Variants of an antibody Fv modelled against CmtR

The target was CmtR from Citricoccus, a helix-turn-helix transcriptional regulator. Its sequence, which may represent one domain of the protein, was: MLTIATRLDVMHRLGRAMADPTRSRILLSLLECPGYPAELARDLGLSRSNVSNHLTCLRDCGIVAVAPEGRRTRYAIADAHLTRALTALVEVTLAVDASAPCMDPGCSVPGCCDAAQAAS

The site was mostly helical, with charged side chains interspersed among small nonpolar patches. The antibody Fv facing it started as: VH: QVQLVQSGAEVKKPGSSVKVSCKASGYEGIAINMHWVRQAPGQGLEWMGIIYFSSGRAYYNQRFKGRVTITADESTSTAYMELSSLRSEDTAVYYCARMHLFLKDFQYWGQGTLVTVSS VL: DIVMTQTPLSLSVTPGQPASISCRSSQSLVDKYGMTFLHWYLQKPGQSPQLLIYKASLRASGVPDRFSGSGSGTDFTLKISRVEAEDVGVYYCMQSLQYPPTFGQGTKLEIK

Here is the predicted structure of the unmutated complex.
Amino acid sequence: MLTIATRLDVMHRLGRAMADPTRSRILLSLLECPGYPAELARDLGLSRSNVSNHLTCLRDCGIVAVAPEGRRTRYAIADAHLTRALTALVEVTLAVDASAPCMDPGCSVPGCCDAAQAAS
Amino acid sequence: QVQLVQSGAEVKKPGSSVKVSCKASGYEGIAINMHWVRQAPGQGLEWMGIIYFSSGRAYYNQRFKGRVTITADESTSTAYMELSSLRSEDTAVYYCARMHLFLKDFQYWGQGTLVTVSS
Amino acid sequence: DIVMTQTPLSLSVTPGQPASISCRSSQSLVDKYGMTFLHWYLQKPGQSPQLLIYKASLRASGVPDRFSGSGSGTDFTLKISRVEAEDVGVYYCMQSLQYPPTFGQGTKLEIK
Repeated sequence: MLTIATRLDVMHRLGRAMADPTRSRILLSLLECPGYPAELARDLGLSRSNVSNHLTCLRDCGIVAVAPEGRRTRYAIADAHLTRALTALVEVTLAVDASAPCMDPGCSVPGCCDAAQAAS
Repeated sequence: QVQLVQSGAEVKKPGSSVKVSCKASGYEGIAINMHWVRQAPGQGLEWMGIIYFSSGRAYYNQRFKGRVTITADESTSTAYMELSSLRSEDTAVYYCARMHLFLKDFQYWGQGTLVTVSS
Repeated sequence: DIVMTQTPLSLSVTPGQPASISCRSSQSLVDKYGMTFLHWYLQKPGQSPQLLIYKASLRASGVPDRFSGSGSGTDFTLKISRVEAEDVGVYYCMQSLQYPPTFGQGTKLEIK
């Protein structure tokens, strides 16, 4: 039996994973088909170790699964429900005001927005 | 192996409509998107629109909006493109193609469907 | 719409010789994350287009290493180091940075 804390933890893990642009691109690639670290690194223009670190993060969060496949390591989205959720997410349309401060450095909502410009 | 198989060639009269199908197979999961691209004889490639299978939402090139309708049946992984009020300049090969979600290239193409519009 | 301009529109090459095709876009094809959305396709006679090069410089699966892509921003080049008979067809560049995706006019490559 799952508790409400377990469901909140799933939401939190997915949110943290998708906030990073590199992990989001990895998830989009894995939604297309299972992936391999070397091919993902080539597609993203990143080192193999950088991509492997992101894949390790996703695996440790339970978002992707890993299996050996001959001489290569195969990564895939771990749960079919997550695959359907990400497929639906790809189709989401947001009506946005490009001038509005949504989760940008100018946003004043406590705990809501990354403060990338605040570090400068 | 992913394959896109389209319906056969069609001959149509001006003013009528045509509906071309594109069935996707070889996906491990659900087909996600399908694009339509046309090519008039001896001419280049022209993007017509996209559909997402799960939602059934379609988006169109403004040049064709109002004359083209793209639909999909998720259960059969089949997309359809219907072009109405046909004119002789609509004579073309119509391709379906799948675009990668983040790389945005067309890795998979259907074999093409020739539509000939003549009186 | 982003306009894609290819040169030359026709190219006749002796087998074994190199070939080069240029593609220019009306605006930069680099997104805010530094990714380039320029791709090359080959349409052999009587066939559907097939992906050759993606992201300006990466070869698609099964594409020989005699094909290479280069360029950035608005100017892109496809090179074939040694043309072979099987390379005959029409080459298209395509941008997918913005809707609608748009193609160059095509470059017809022939063997002389």

Numbering runs sequentially along each chain. Antibody residues are marked heavy or light, and all others belong to the target. Every structure and outcome described here was computed, and none was confirmed by experiment.

In the starting complex, heavy CDR-H3 lay across Arg25, Leu28, Leu31, Glu32, Asp43 and Leu44. Heavy CDR-H1 reached Pro34, Arg74 and Thr87, and heavy CDR-H2 met Glu91 and Thr93. The light chain covered Pro21, Arg25, Arg42 and Asp43. Each design was made from, and compared with, the best one so far, called the working design.

The first design carried heavy Ser55Lys, and predicted binding was reduced. The serine had hydrogen-bonded to Glu91 through both its backbone and its hydroxyl. Lysine might seem a natural partner for glutamate, but this design could not be placed reliably on the target, so a need for a short hydrogen-bond donor is only an inference. The starting sequence was retained.

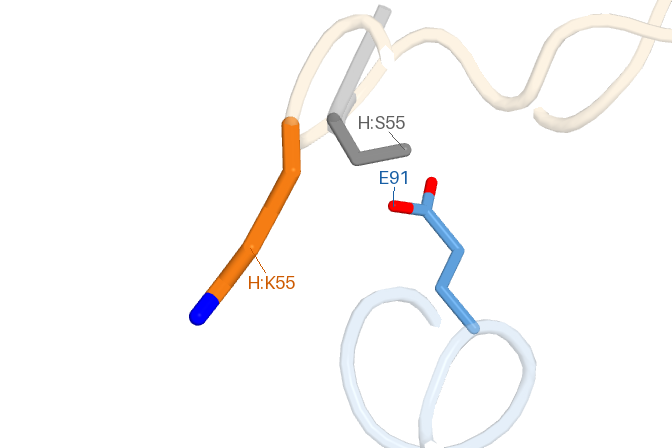
Heavy Ser55Lys beside target Glu91, with the old side chain in gray, the new one in orange and the target in blue. Throughout, dashed lines are the polar contacts of just the one model drawn; the text follows the consensus of the predictions, so the two can differ.

Heavy Phe102Gln improved predicted binding. The phenylalanine in CDR-H3 had rested against Arg25, Leu28 and Leu44. Glutamine stayed against Arg25 and Leu28 and added a hydrogen bond to the arginine, which also gained a salt bridge from light Asp31. Heavy Leu101 drew away from Leu28 and Val90. Either the polar contacts or relief from a bulky ring could explain the gain. This became the working design.

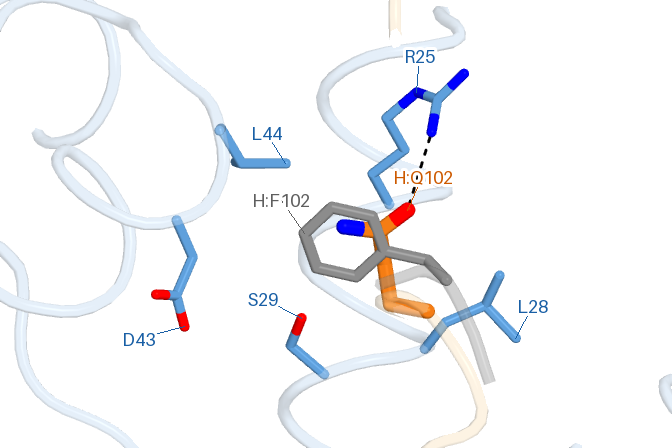
Heavy Phe102Gln among target Arg25, Leu28, Ser29, Asp43 and Leu44.

At the same position, heavy Gln102Tyr was strongly disfavored by the calculation. Whereas glutamine had fitted against Arg25 and Leu28, tyrosine gave no trustworthy arrangement of the complex. A large, rigid ring was plausibly hard to accommodate here, and glutamine stayed.

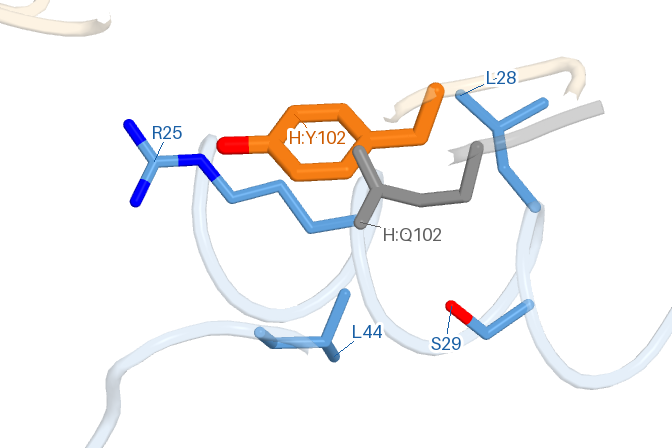
Heavy Gln102Tyr with target Arg25, Leu28, Ser29 and Leu44.

With heavy Glu28Thr/Ser54Ile, predicted binding was essentially unchanged. The threonine in CDR-H1 gave up a salt bridge to Arg74 and only grazed Pro34. The isoleucine in CDR-H2 turned a marginal contact into packing along Arg84, Thr87 and Ala88, with a backbone hydrogen bond to Glu91. Heavy Glu74 paired with Arg84, but Arg25 lost its bonds to heavy Gln102 and light Asp31. Gains and losses may have cancelled, and neither edit was kept.

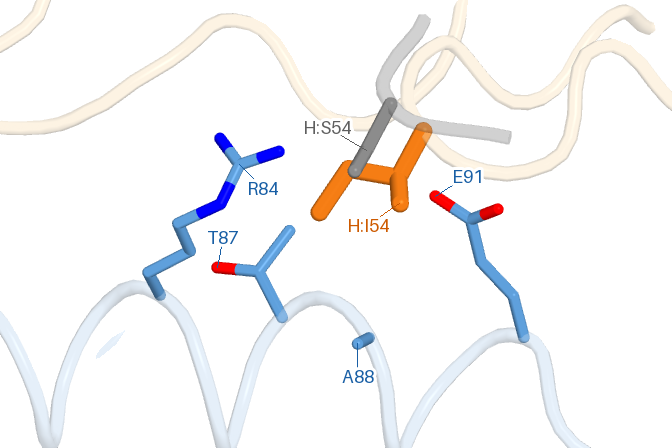
Heavy Ser54Ile alongside target Arg84, Thr87, Ala88 and Glu91.

Heavy Leu101Pro/Gln102Leu made no appreciable difference to predicted binding. Heavy Leu101 had touched Leu31 and made a backbone hydrogen bond to Glu32. Proline, which has no amide hydrogen to donate, lay against Leu28 and Glu32 without that bond. The new leucine contacted Arg25, Leu28 and Ser29. Arg25 again lost its polar partners, while heavy Glu74 gained Arg84. The two edits could not be judged separately, and the working design stood.

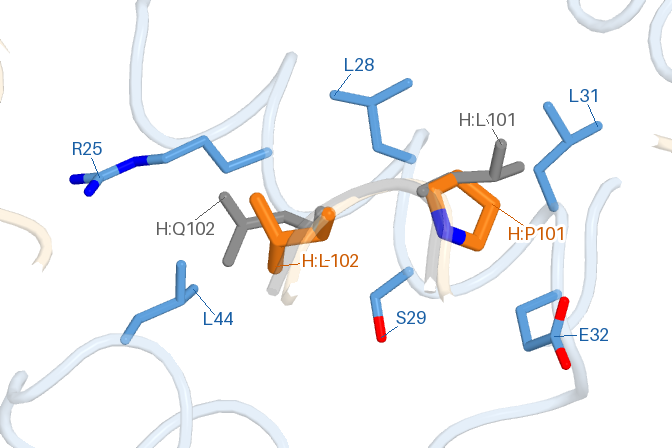
Heavy Leu101Pro/Gln102Leu with target Arg25, Leu28, Ser29, Leu31 and Glu32.

The calculation favored heavy Glu28Tyr/Ile30Leu. Tyrosine exchanged the Arg74 salt bridge for contact with Cys33 and Pro34, and leucine settled onto Thr87, which isoleucine had only brushed. Heavy Leu101 also regained Val90. Aromatic rings often stack well on proline, and an exposed salt bridge can be worth little in water, so the exchange made chemical sense, although this design alone could not apportion credit. Both edits entered the working design.

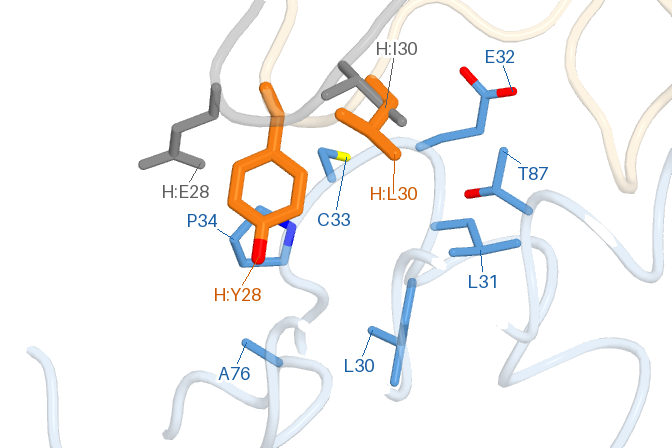
Heavy Glu28Tyr/Ile30Leu near target Leu31, Glu32, Cys33, Pro34 and Thr87.

Reverting one of them, with heavy Leu30Ile, left predicted binding about the same. Contact with Thr87 became marginal again, and nothing else changed. Since the tyrosine was still present, it had probably supplied most of the preceding gain. The working design kept its leucine.

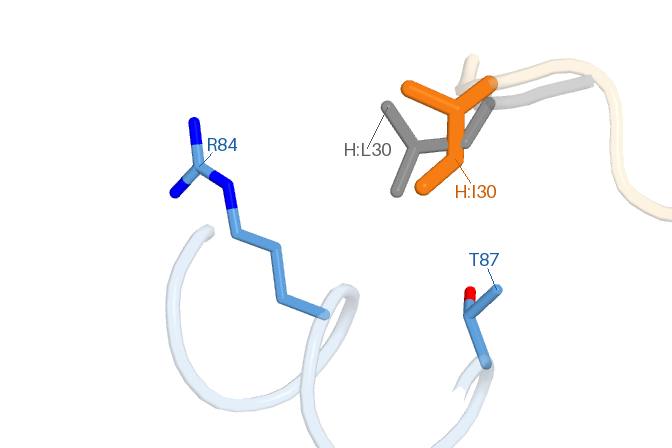
Heavy Leu30Ile next to target Arg84 and Thr87.

Heavy Ser54Ile on its own was neutral in the calculation. Isoleucine preserved the backbone hydrogen bond to Glu91 and spread over Arg84, Thr87, Ala88 and Glu91. Heavy Glu74 bridged to Arg84, while light Asp31 let go of Arg25 and heavy Gln102 shifted from Leu28 to Leu44. Extra contact on one side seemed to be offset on the other, and the edit was set aside.

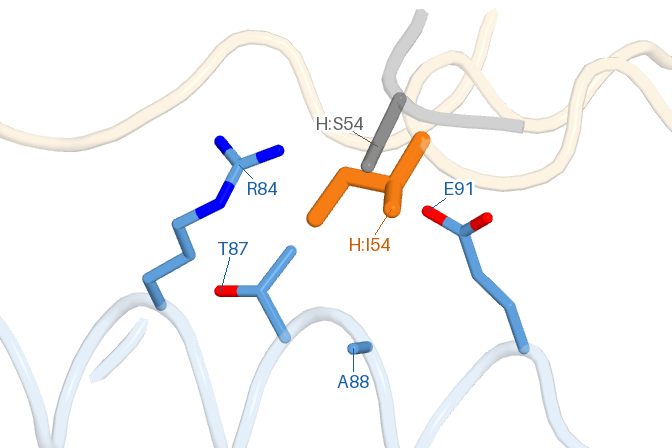
Heavy Ser54Ile against target Arg84, Thr87, Ala88 and Glu91.

After heavy Gly29Asn, predicted binding was effectively unchanged. Glycine had scarcely reached Glu32, whereas the asparagine hydrogen-bonded to the backbone of Leu31. Heavy Leu101 meanwhile lost its packing against Glu32 and Val90, perhaps cancelling the benefit of the new bond. Glycine was retained.

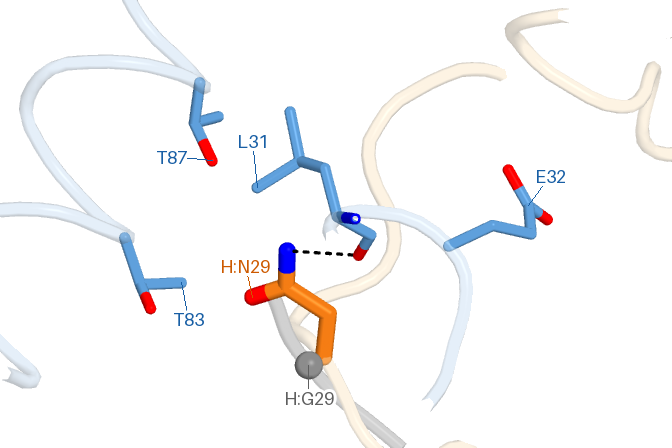
Heavy Gly29Asn with target Leu31, Glu32, Thr83 and Thr87.

Heavy Gln102Leu, this time alone, improved predicted binding. Leucine gave up the hydrogen bond to Arg25 and the contact with Leu28, and sat against Arg25 and Leu44. Heavy Leu101 loosened from Glu32 and Val90. The hydrogen bond was evidently dispensable, and a medium-sized aliphatic group probably suited the surface formed by Leu44 and the arginine's hydrocarbon stem. The proline may have masked this benefit earlier, though CDR-H1 had also changed since then. Leucine was carried forward.

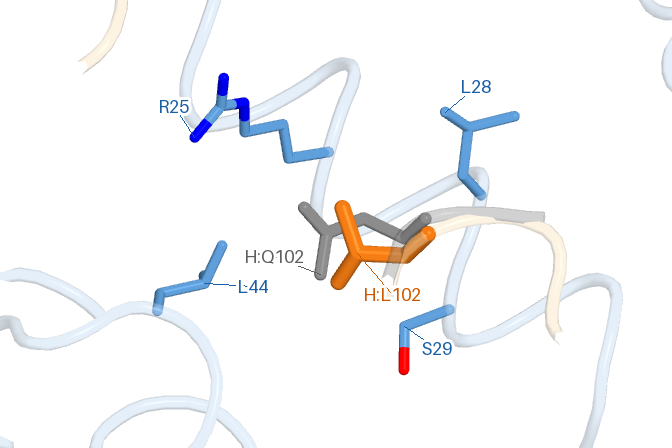
Heavy Gln102Leu among target Arg25, Leu28, Ser29 and Leu44.

Light Tyr54His, a framework edit, reduced predicted binding. The tyrosine had hydrogen-bonded to Arg42 and Asp43 and leaned against the aspartate, while histidine made only glancing contact with either. The shorter side chain presumably could not span the distance, so tyrosine remained.

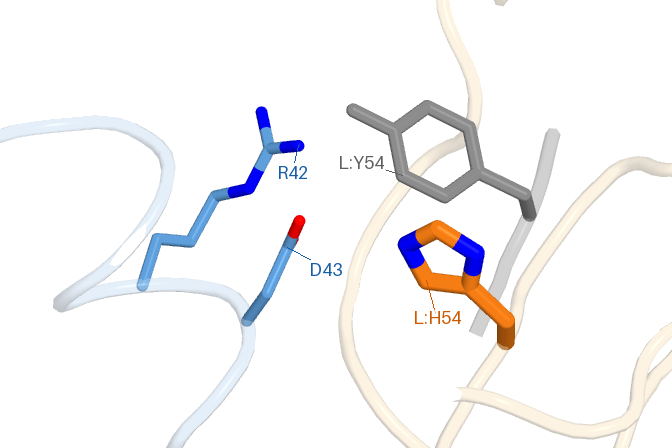
Light Tyr54His facing target Arg42 and Asp43.

Heavy Tyr28Trp/light Met35Glu was disfavored by the calculation. Tryptophan lost the tyrosine's seat on Cys33 and Pro34 and found no stable alternative. The glutamate in CDR-L1 lay along Arg25, as methionine had, and added a salt bridge to it. The lost ring contact is the more obvious suspect, but the cost of stripping water from a carboxylate could also have contributed. Both edits were dropped.

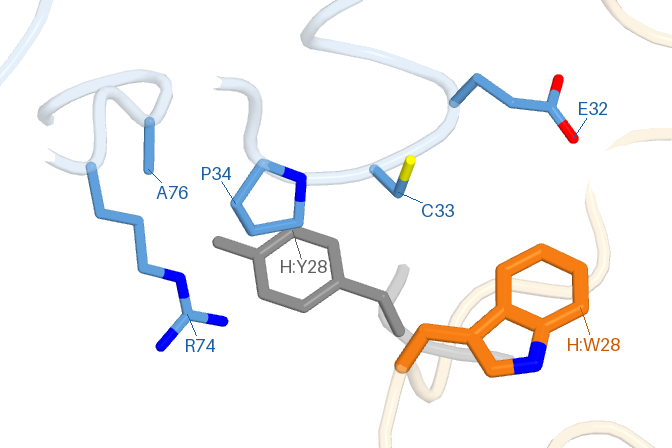
Heavy Tyr28Trp near target Glu32, Cys33, Pro34, Arg74 and Ala76.

With heavy Arg98Tyr, predicted binding was reduced. The arginine at the base of CDR-H3 had formed a salt bridge with Glu32. Tyrosine touched and hydrogen-bonded to the same glutamate, and heavy Tyr28 and heavy Leu101 gained contact with it too. That added packing apparently could not replace a complementary charge, and arginine was kept.

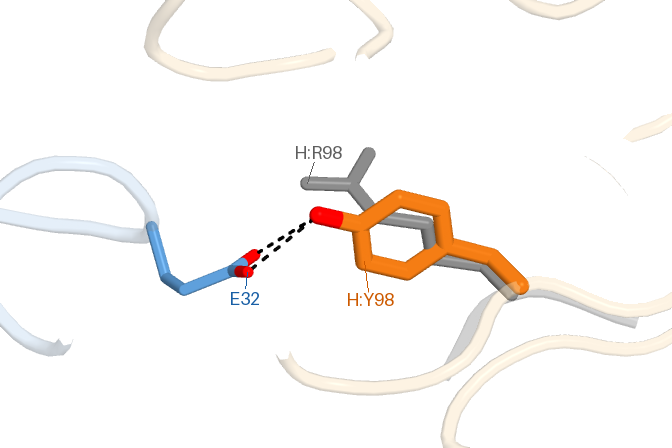
Heavy Arg98Tyr opposite target Glu32.

Heavy Leu30Thr/Leu102Phe greatly reduced predicted binding. Threonine lost the Thr87 contact and made no other that persisted. Phenylalanine touched Leu28 and Asp43 as well as Arg25 and Leu44, so wider contact did not ensure a better design. The result agreed with the earlier showing of aromatic rings at heavy 102, but the threonine may have shared the blame. Neither was adopted.

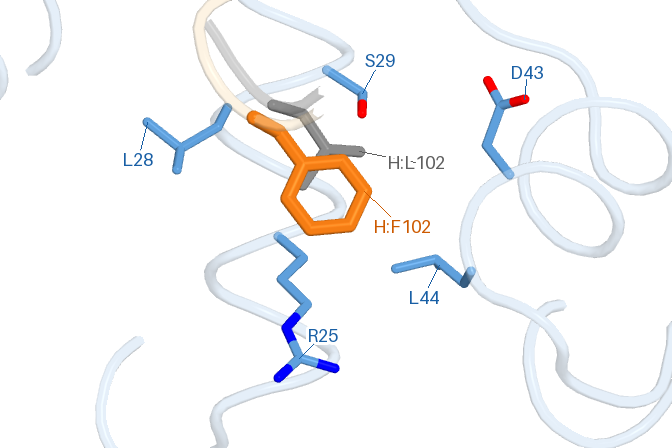
Heavy Leu102Phe among target Arg25, Leu28, Ser29, Asp43 and Leu44.

Light Tyr33Phe/Leu58Phe was disfavored in the calculation. In CDR-L1, phenylalanine kept the tyrosine's contact with Pro21 and added Arg25. In CDR-L2, the other phenylalanine rested on Arg42, as leucine had. Across the interface, heavy Arg57 lost a hydrogen bond to Thr93. The contacts at the edited positions did not explain the decline, and the working design stayed as it was.

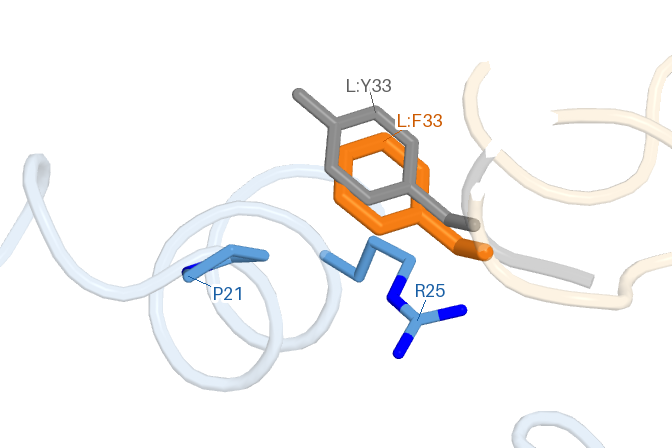
Light Tyr33Phe by target Pro21 and Arg25, with the old binder superimposed on the new pose.

For heavy Arg57Gly/light Leu58Tyr, predicted binding was reduced. Glycine removed the hydrogen bond from CDR-H2 to Thr93, tyrosine maintained the contact with Arg42, and the antibody shifted on the target. This design and the previous one each lost the Thr93 bond and put a ring at light 58, so either feature could have been responsible. The edits were not kept.

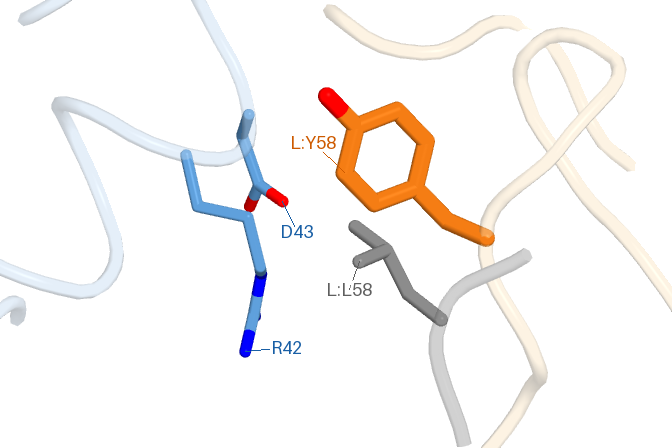
Light Leu58Tyr beside target Arg42 and Asp43.

Heavy Leu102Ile reduced predicted binding. Isoleucine still met Arg25 but touched Leu28 in place of Leu44, and heavy Leu101 regained packing against Glu32. The two side chains are isomers, so shape was the likely cause, with branching next to the backbone perhaps keeping isoleucine from Leu44. Leucine stayed.

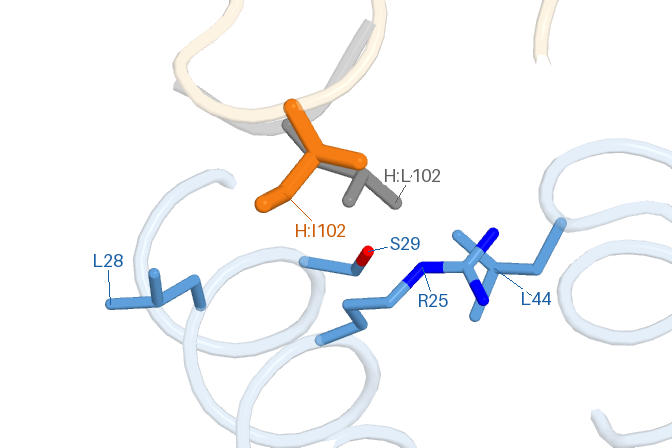
Heavy Leu102Ile with target Arg25, Leu28, Ser29 and Leu44.

The best design overall differed from the start by heavy Glu28Tyr/Ile30Leu/Phe102Leu. Its predicted binding was greatly improved, and its interface was modelled with moderate confidence. Its sequence was: VH: QVQLVQSGAEVKKPGSSVKVSCKASGYYGLAINMHWVRQAPGQGLEWMGIIYFSSGRAYYNQRFKGRVTITADESTSTAYMELSSLRSEDTAVYYCARMHLLLKDFQYWGQGTLVTVSS VL: DIVMTQTPLSLSVTPGQPASISCRSSQSLVDKYGMTFLHWYLQKPGQSPQLLIYKASLRASGVPDRFSGSGSGTDFTLKISRVEAEDVGVYYCMQSLQYPPTFGQGTKLEIK

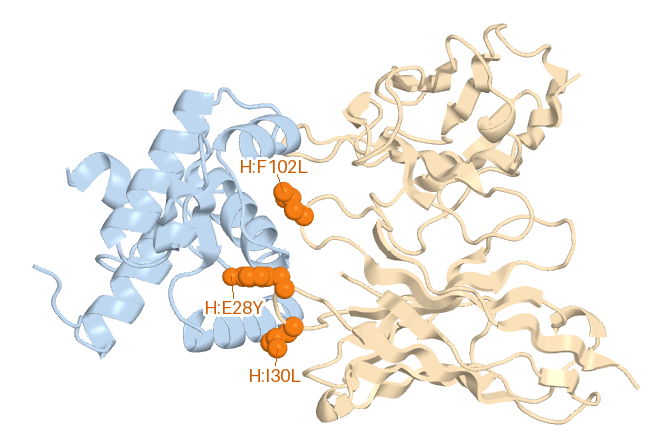
The whole final complex, with the target in pale blue, the antibody in pale orange and the side chains that differ from the start as orange spheres.

Taken together, the predictions favored closely fitted packing supported by specific polar contacts. At heavy 102 they preferred leucine against Arg25 and Leu44, ahead of glutamine or isoleucine, and aromatic rings fared poorly. At heavy 28 they preferred tyrosine on Cys33 and Pro34, while heavy 30 accepted either leucine or isoleucine near Thr87. For the target's acidic residues, they favored a positive charge at heavy Arg98 for Glu32, a small hydroxyl at heavy Ser55 for Glu91, and the reach of light Tyr54 for Asp43 and its neighbor Arg42.

On the weaker evidence of paired edits, the predictions also favored keeping heavy Arg57 on Thr93 and avoiding tryptophan at heavy 28, threonine at heavy 30 and rings at light 58. Added contacts from heavy 29 or heavy 54 brought no predicted gain, so fit and charge appeared to matter more than simply touching more of the target.